The target was the addiction module toxin RelE from the Microgenomates group.

Target sequence: MYKLIFYRTSRGEEPVSKYLKTLDIKVRVKFYKLLTLLENLGPSLKRPYADLLKNKIYELRIKHGSNQYRTLYFFFERDYIVITHGFTKKTSRVLEAEIKRAEVYREDFQKQIIKGEKYGSKKI

Starting nanobody, numbered sequentially along the chain: QVQLQESGGGLVQAGGSLRLSCAASGNTSGFDVVGWYRQAPGKEREFVAAIRRSGTTYYADSVKGRFTISRDNAKNTVYLQMNSLKPEDTAVYYCASLITGYWGQGTQVTVSS

Predicted starting complex, target first:
């Protein structure tokens, strides 16, 4: 089993939680179901639900209506999955900037852990 | 819940050595990233060293070359070997399970000049 962590900024805000609250309830429910699958399957979760992007940054994928919704994540230690943030994909060009953003969040997360920041597993 | 117990603190002369232990009991599933921190009276807690389950280690600049962190996964224990101790190393030393945020009660280290 894997343990989910939602990344927090220095101000204590969780970018993925803020994103999920902006979504229609039907999309949000789909994301929480998909997060449960990710927790159970970890790296075994594949297309069409998840994919490796670049530099060990992964995506969870949902289509609903005309929109494509994404959350980005990475693996940490033996059995942690860290969800960095989410976005609604309009074009493929926006994705590169979001991968870079996830990499910045990953670096910050690793520094926070060494600094002694408290995290707990997110219950889905 | 994981419970952390530090031991090995005490009084030692400058230039001496001590070995601290951090033993985990209870639910040890969160004992993957473990750190040592210290706090002198009137000062903020500062990072000393950390170790991942993989064996990867991290050190504060002030202790590099003098302190060594290690772990024995069979005993659920992390060690801090402290050599060439200085009076400025005097503090209460805490171990912590960094991802889960559980902290020990601390062990006093006092280095006399």
């Amino acid at each position: 089993m894997y343990k989910l962590i939602f990344y927090r900024t220095s101000r204590g805000e969780e970018p993925v939680s803020k994103y999920l609250k902006t979504l229609d309830i039907k999309v949000r429910v789909k994301f929480y179901k998909l997060l449960t699958l990710l927790e159970n399957l970890g790296p075994s979760l594949k297309r069409p639900y998840a994919d490796l992007l670049k530099n060990k940054i992964y995506e969870l994928r949902i289509k609903h209506g005309s929109n494509q919704y994404r959350t980005l994540y990475f693996f940490f230690e033996r059995d942690y999955i860290v969800i960095t943030h989410g976005f609604t994909k309009k074009t493929s060009r926006v994705l590169e900037a979001e991968i870079k953003r996830a990499e910045v969040y990953r670096e910050d997360f690793q520094k926070q852990i060494i600094k002694g920041e408290k995290y707990g597993s997110k219950k889905i | 819940q994981v419970q952390l117990q530090e031991s090995g603190g005490g009084l030692v002369q400058a230039g001496g050595s001590l070995r601290l232990s951090c033993a985990a009991s209870g639910n040890t599933s969160g004992f993957d990233v473990v750190g040592w921190y210290r706090q002198a009276p009137g000062k903020e807690r500062e990072f000393v060293a950390a170790i991942r389950r993989s064996g990867t280690t991290y050190y504060a600049d002030s202790v590099k070359g003098r302190f060594t962190i290690s772990r024995d996964n069979a005993k659920n224990t992390v060690y801090l070997q402290m050599n060439s101790l200085k009076p400025e190393d005097t503090a209460v030393y805490y171990c912590a399970s960094l991802i889960t945020g559980y902290w020990g009660q601390g062990t006093q280290v006092t280095v006399s000049s």

All structures and effects described here came from computational prediction rather than measurement, and may not reflect real binding.

After D32V and A50Y in round 1, the binder was predicted to bind more loosely. In the starting design, which served as the baseline, Asp32 in CDR1 lay against the target's Tyr80 and near the like-charged Asp79, while Ala50 in CDR2 only grazed the target's Ile114. The variant could not be placed reliably, so neither new side chain could be assessed.

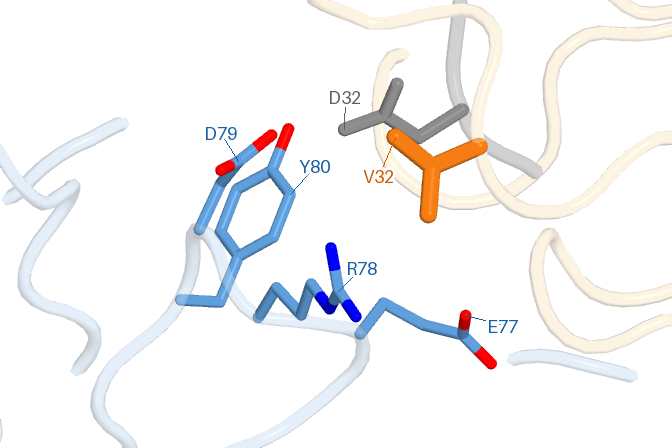
D32V near target Glu77, Arg78, Asp79 and Tyr80, with the old side chain gray, the new one orange and target residues blue. Dashes in these pictures mark polar contacts in a single prediction; the discussion ignores those that don't recur across predictions.

Round 2 paired D32E with R52T, and weaker binding was computed. Arg52 in CDR2 had contacted the target's Phe76 and formed a salt bridge with Glu77. Threonine cannot supply that charge, and glutamate kept an acid at binder position 32. The lost bridge may have mattered, but the complex was too uncertain to tell.

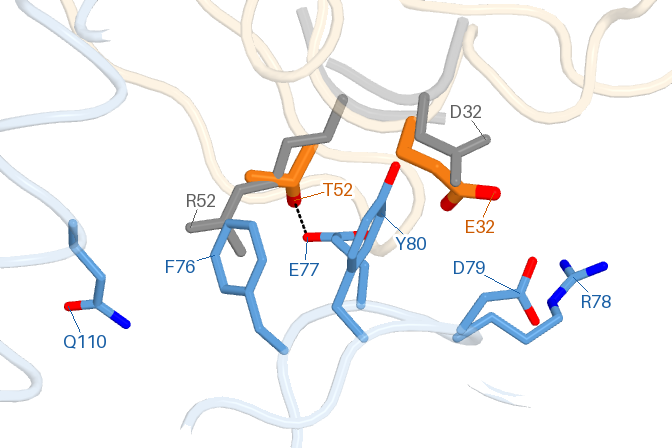
D32E and R52T with target Phe76, Glu77, Arg78, Asp79 and Tyr80.

According to the model, I99L in round 3 likely had no effect on binding. Like isoleucine, leucine at this CDR3 position rested against the target's Phe76, Tyr80 and Ile113, although a backbone hydrogen bond to Tyr119 disappeared. This hydrophobic patch apparently accepted either isomer. The baseline kept Ile99.

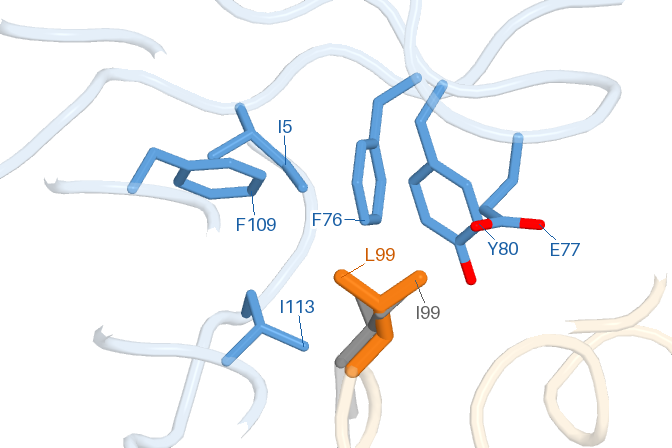
I99L with target Phe76, Tyr80 and Ile113.

With A50W in round 4, the predicted complex weakened. The binder's small Ala50 had sat just within reach of the target's Ile114, and tryptophan left no dependable binding arrangement. Together with the tyrosine in round 1, this suggested too little room for an aromatic ring.

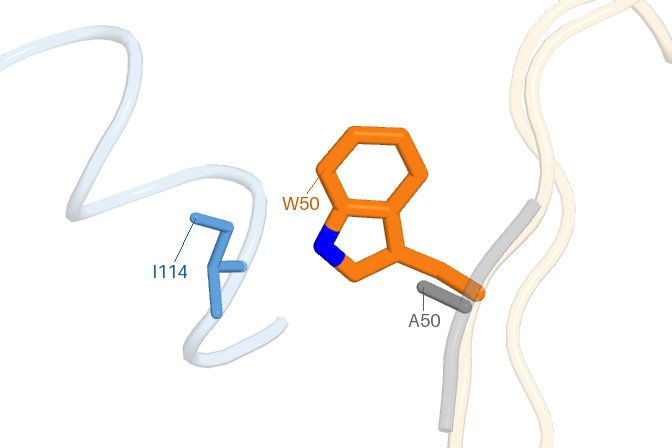
A50W beside target Ile114.

After R53Y and G101H in round 5, the binder was predicted to bind far more tightly. Arg53 in CDR2 had pressed against the target's Arg78, placing two positive charges together. Tyr53 kept the contact without that repulsion, hydrogen-bonded to Arg78 and used its backbone to bond to Glu77. In CDR3, Gly101 had only brushed the target's Lys118, whereas His101 lay against Glu117 and Lys118 and hydrogen-bonded to both backbones.

The binder's Asp32 also gained a bond to the target's Arg78 backbone, though it now neared Glu77, and Ile99 lost its contacts with the target's Ile113 and Tyr119. Either change could have supplied the gain, and both entered the baseline.

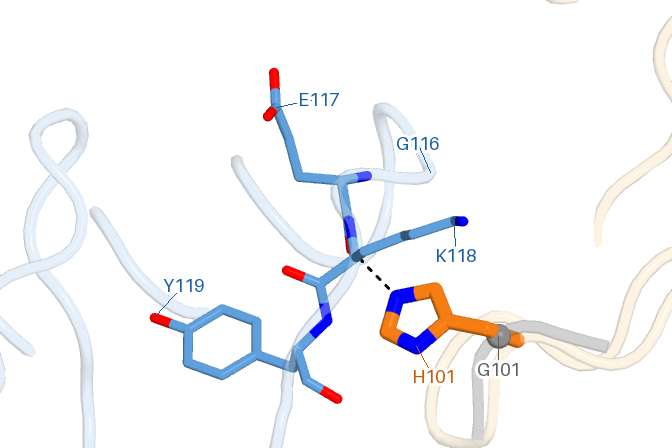
G101H with target Gly116, Glu117, Lys118 and Tyr119.

Much weaker binding was computed for R52Y and I99D in round 6. The first change removed the charge that paired with the target's Glu77. The second put a carboxylate where isoleucine had met the target's Phe76 and Tyr80, a setting likely to make shedding water costly. Both were plausible liabilities, but the model found no convincing placement for the binder.

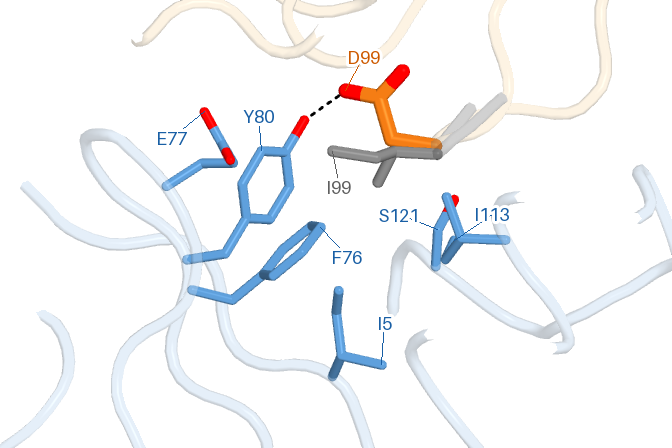
I99D with target Phe76, Tyr80 and Ile113.

The model indicated that S29D and L98N in round 7 likely enhanced binding. Ser29 in CDR1 had made only glancing contacts, whereas Asp29 formed a salt bridge with the target's Lys3. In CDR3, Leu98 had leaned on the target's Ile114. The amide of Asn98 instead hydrogen-bonded to the backbones of Ile113 and Ile114, at the end of a target helix where such groups are often available, and it also contacted Gly116.

The binder's Gly30 gained a backbone hydrogen bond to the target's Tyr80, while His101 lost its two backbone-directed bonds and its contact with the target's Glu117. The new polar pairings appeared to outweigh those losses, and both changes were carried forward.

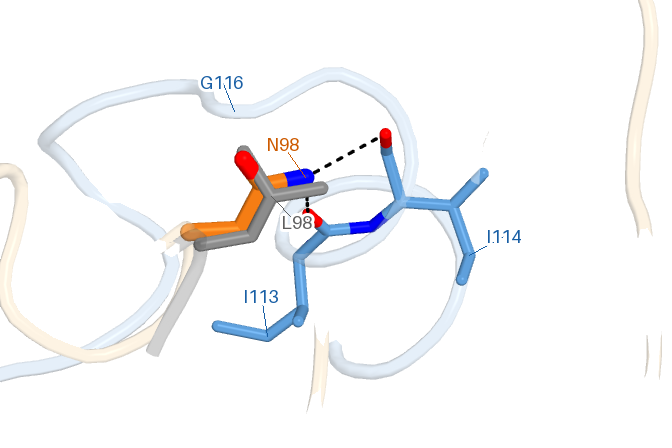
L98N with target Ile113, Ile114 and Gly116.

Owing to G30D and D32A in round 8, the modelled complex weakened greatly. Asp30 in CDR1 hydrogen-bonded to the target's Tyr80, as the glycine backbone had, and added a salt bridge with Lys123. However, the baseline's Asp32 had by now formed a salt bridge with the target's Arg78, and Ala32 made only faint contacts. Losing that bridge or the flexibility of glycine may have cost more than the new pairing returned.

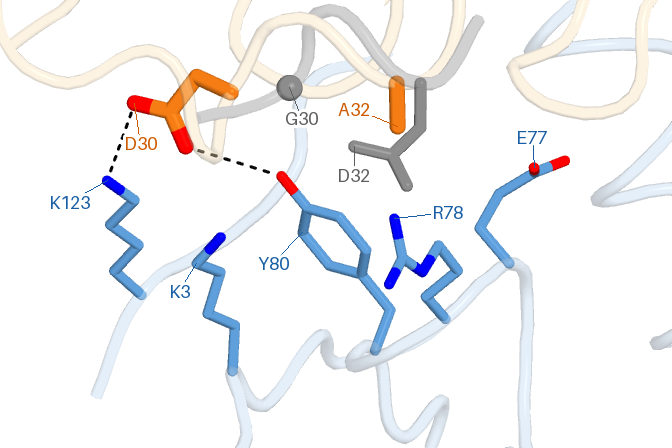
D32A and G30D with target Glu77, Arg78, Tyr80 and Lys123.

After N98V in round 9, the binder was expected to bind more loosely. Valine still touched the target's Ile113 but could not reproduce asparagine's hydrogen bonds to the Ile113 and Ile114 backbones. The bond from the binder's Gly30 to the target's Tyr80 also disappeared. This single change suggested that hydrogen bonding served position 98 better than hydrophobic contact alone.

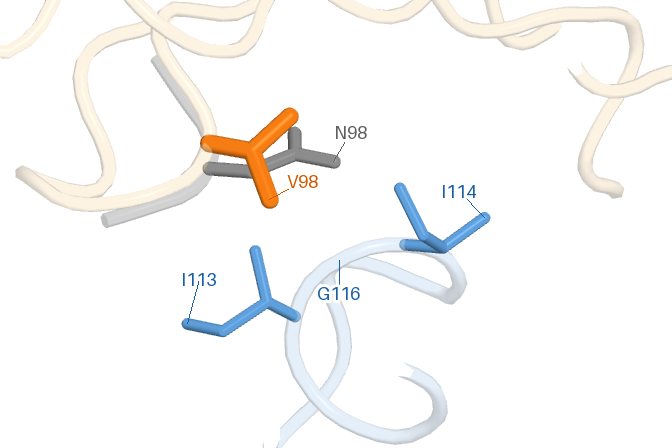
N98V with target Ile113, Ile114 and Gly116.

Round 10 applied I99L to the current baseline, and essentially unaltered binding was computed. Leucine again matched isoleucine's contacts with the target's Phe76, Tyr80 and Ile113, supporting tolerance for either aliphatic shape. Ile99 was retained.

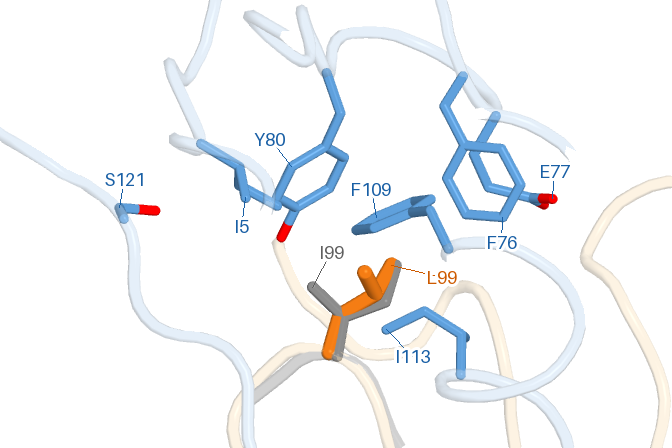
I99L with target Ile5, Phe76, Tyr80 and Ile113.

In the model, D29W and I99F in round 11 likely diminished binding by a large margin. Trp29 spread across the target's Lys3, Tyr80 and Ser121 but gave up the salt bridge with Lys3. Phe99 kept the partners of isoleucine and also reached the target's Ile5. The broader contact evidently did not compensate, perhaps because of the missing charge pair or crowding by the rings.

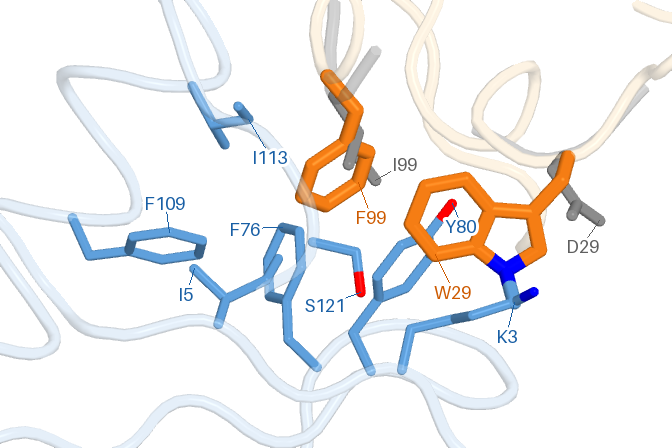
I99F and D29W with target Lys3, Ile5, Phe76, Tyr80 and Ile113.

With D32F and Y53L in round 12, the predicted complex weakened. Phe32 covered the target loop from Glu77 to Tyr80, removing the charge repulsion from Glu77 and Asp79 but also the salt bridge with Arg78. Leu53 kept its backbone bond to the target's Glu77 and still touched Arg78, without tyrosine's hydrogen bond to it. Arg78 thus lost two polar partners, a possible cause of the decline.

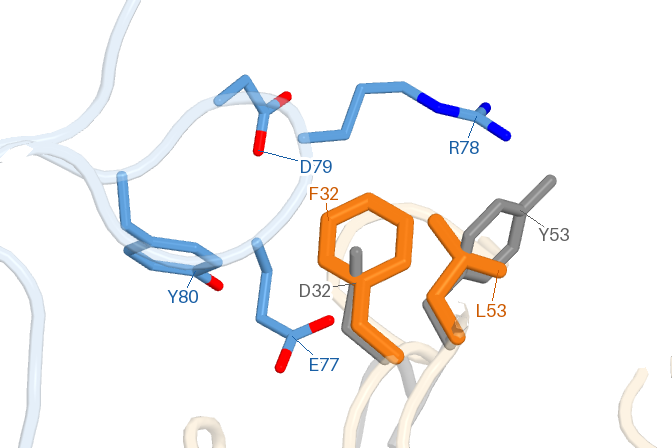
D32F and Y53L with target Glu77, Arg78, Asp79 and Tyr80.

After R52V and Y53L in round 13, the binder was predicted to bind far more loosely. These aliphatic side chains could provide neither the salt bridge to the target's Glu77 nor the hydrogen bond to Arg78, and no trustworthy complex emerged. Leu53 had allowed a defined complex in round 12, which pointed toward the loss of the binder's Arg52 without isolating it.

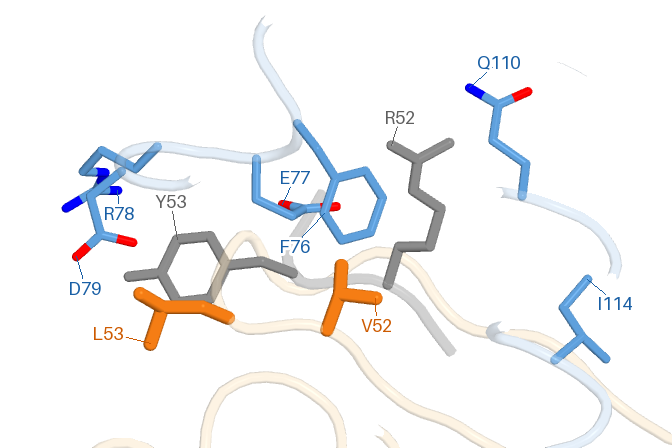
R52V and Y53L with target Phe76, Glu77, Arg78 and Ile114.

For Y53M and Y58L in round 14, the computed binding was much weaker. Met53 stayed against the target's Arg78 but lost the hydrogen bonds to both Arg78 and Glu77. Leu58 in CDR2 kept tyrosine's contact with the target's Ile114 and added Lys115, while the binder's Val33 and Asn98 no longer lay against the target's Ile113. Both the target loop and the helix end therefore seemed less well held.

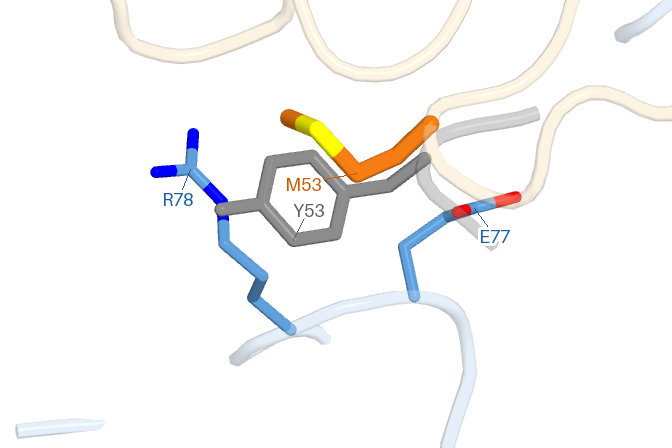
Y53M with target Glu77 and Arg78.

The model suggested that D29N and Y58W in round 15 likely diminished binding. Asn29 left the target's Lys3, instead hydrogen-bonding to Arg78 and Asp79 and, through its backbone, to Tyr80. Trp58 met the target's Ile114 as tyrosine had, with no new partner. The neutral hydrogen bonds may have been a poor exchange for the salt bridge, although the larger ring could also have contributed.

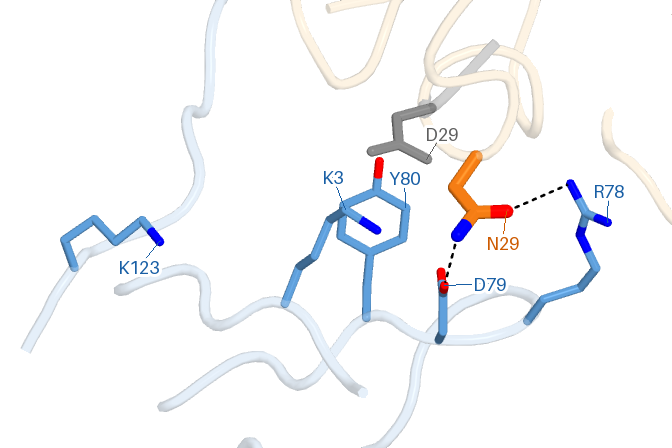
D29N with target Lys3, Arg78, Asp79 and Tyr80.

Owing to R52K and Y53L in round 16, the modelled complex weakened sharply. Lysine preserved the charge that had paired with the target's Glu77, yet the binder's position could not be resolved. Arginine's longer reach and flat, multiply bonding guanidinium group may have been needed, though the binder had also lost Tyr53 and its bond to the target's Arg78.

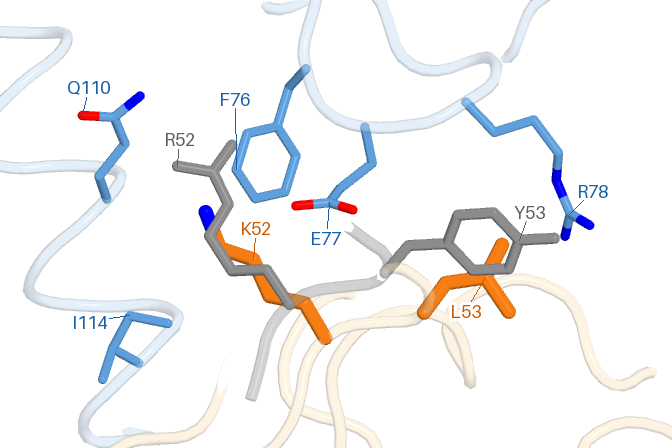
R52K and Y53L with target Phe76, Glu77, Arg78 and Ile114.

After V33F and Y58W in round 17, the binder was expected to bind far more loosely. Val33 in CDR1 had fitted against the target's Phe76, Glu77 and Ile113. Phe33 exchanged Glu77 for Ile114, which Trp58 also contacted. The backbone bonds from the binder's Gly30 and Tyr53 to the target's Tyr80 and Glu77 were both lost, suggesting that the added bulk shifted the binder against that loop.

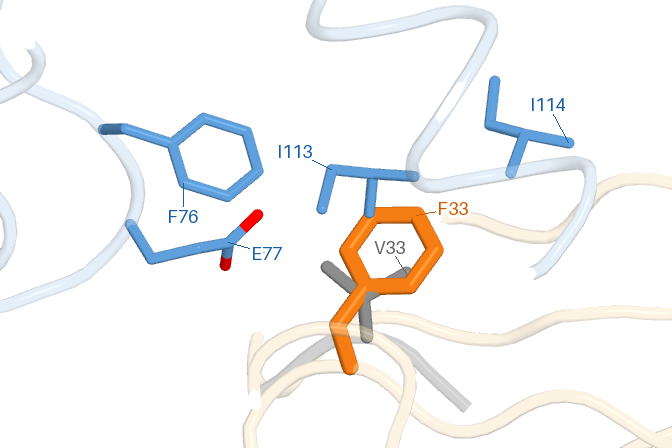
V33F with target Phe76, Glu77, Ile113 and Ile114.

Tighter binding was computed for S54A in round 18. Neither serine nor alanine at this CDR2 position made a persistent contact with the target, so the contacts did not explain the gain. The change was carried forward.

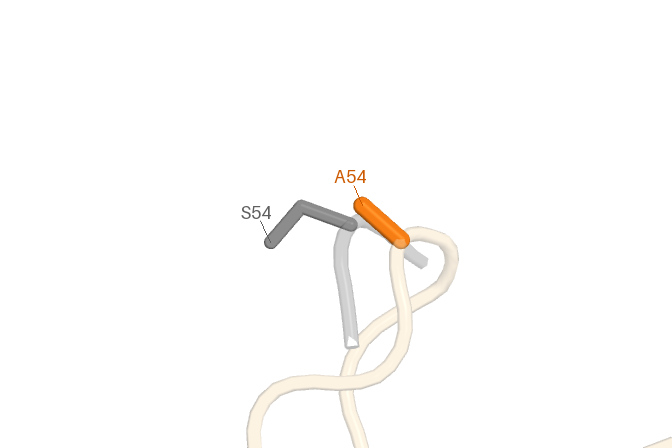
S54A, with no target residue close enough to be drawn.

The best design overall combined S29D, R53Y, S54A, L98N and G101H. It was predicted to bind far more tightly than the starting nanobody, with moderate confidence in the modelled interface.

Final sequence: QVQLQESGGGLVQAGGSLRLSCAASGNTDGFDVVGWYRQAPGKEREFVAAIRYAGTTYYADSVKGRFTISRDNAKNTVYLQMNSLKPEDTAVYYCASNITHYWGQGTQVTVSS

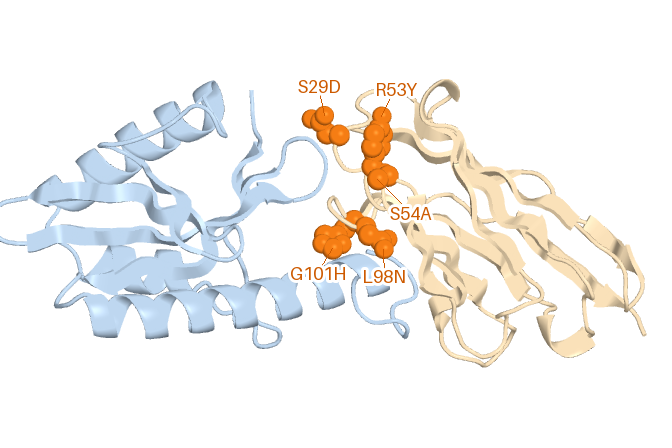
The final complex, with the target pale blue, the binder pale orange and side chains that differ from the start as orange spheres.

The predictions favored a binder that surrounded a compact hydrophobic contact with well-matched polar groups. The target's Phe76, Tyr80 and Ile113 were best met by modest aliphatic side chains: valine at binder position 33 and isoleucine or leucine at 99. Around the target's Glu77 and Arg78, the preferred binder residues were Arg52 for a salt bridge to the former, with Asp32 and an uncharged, hydrogen-bonding Tyr53 for the latter. The binder's Asp29 paired with the target's Lys3, and Gly30 offered its backbone to the target's Tyr80.

At the target's helix end, the predictions favored asparagine at binder position 98, bonding to the Ile113 and Ile114 backbones. The binder's Tyr58 covered the target's Ile114, framework Tyr37 bonded to the target's Lys115 and Gly116 backbones, and His101 touched the target's Glu117. Alanine was preferred to serine at binder position 54 for no evident reason.

The predictions disfavored designs that replaced Arg52, even with lysine, put an acid at position 99, introduced aromatic bulk at 33, 50 or 99, or traded the binder's salt bridges and hydrogen bonds for nonpolar surface. Most of these preferences came from paired changes, and only those at binder positions 50, 54 and 98, and the tolerance of leucine at 99, were tested singly.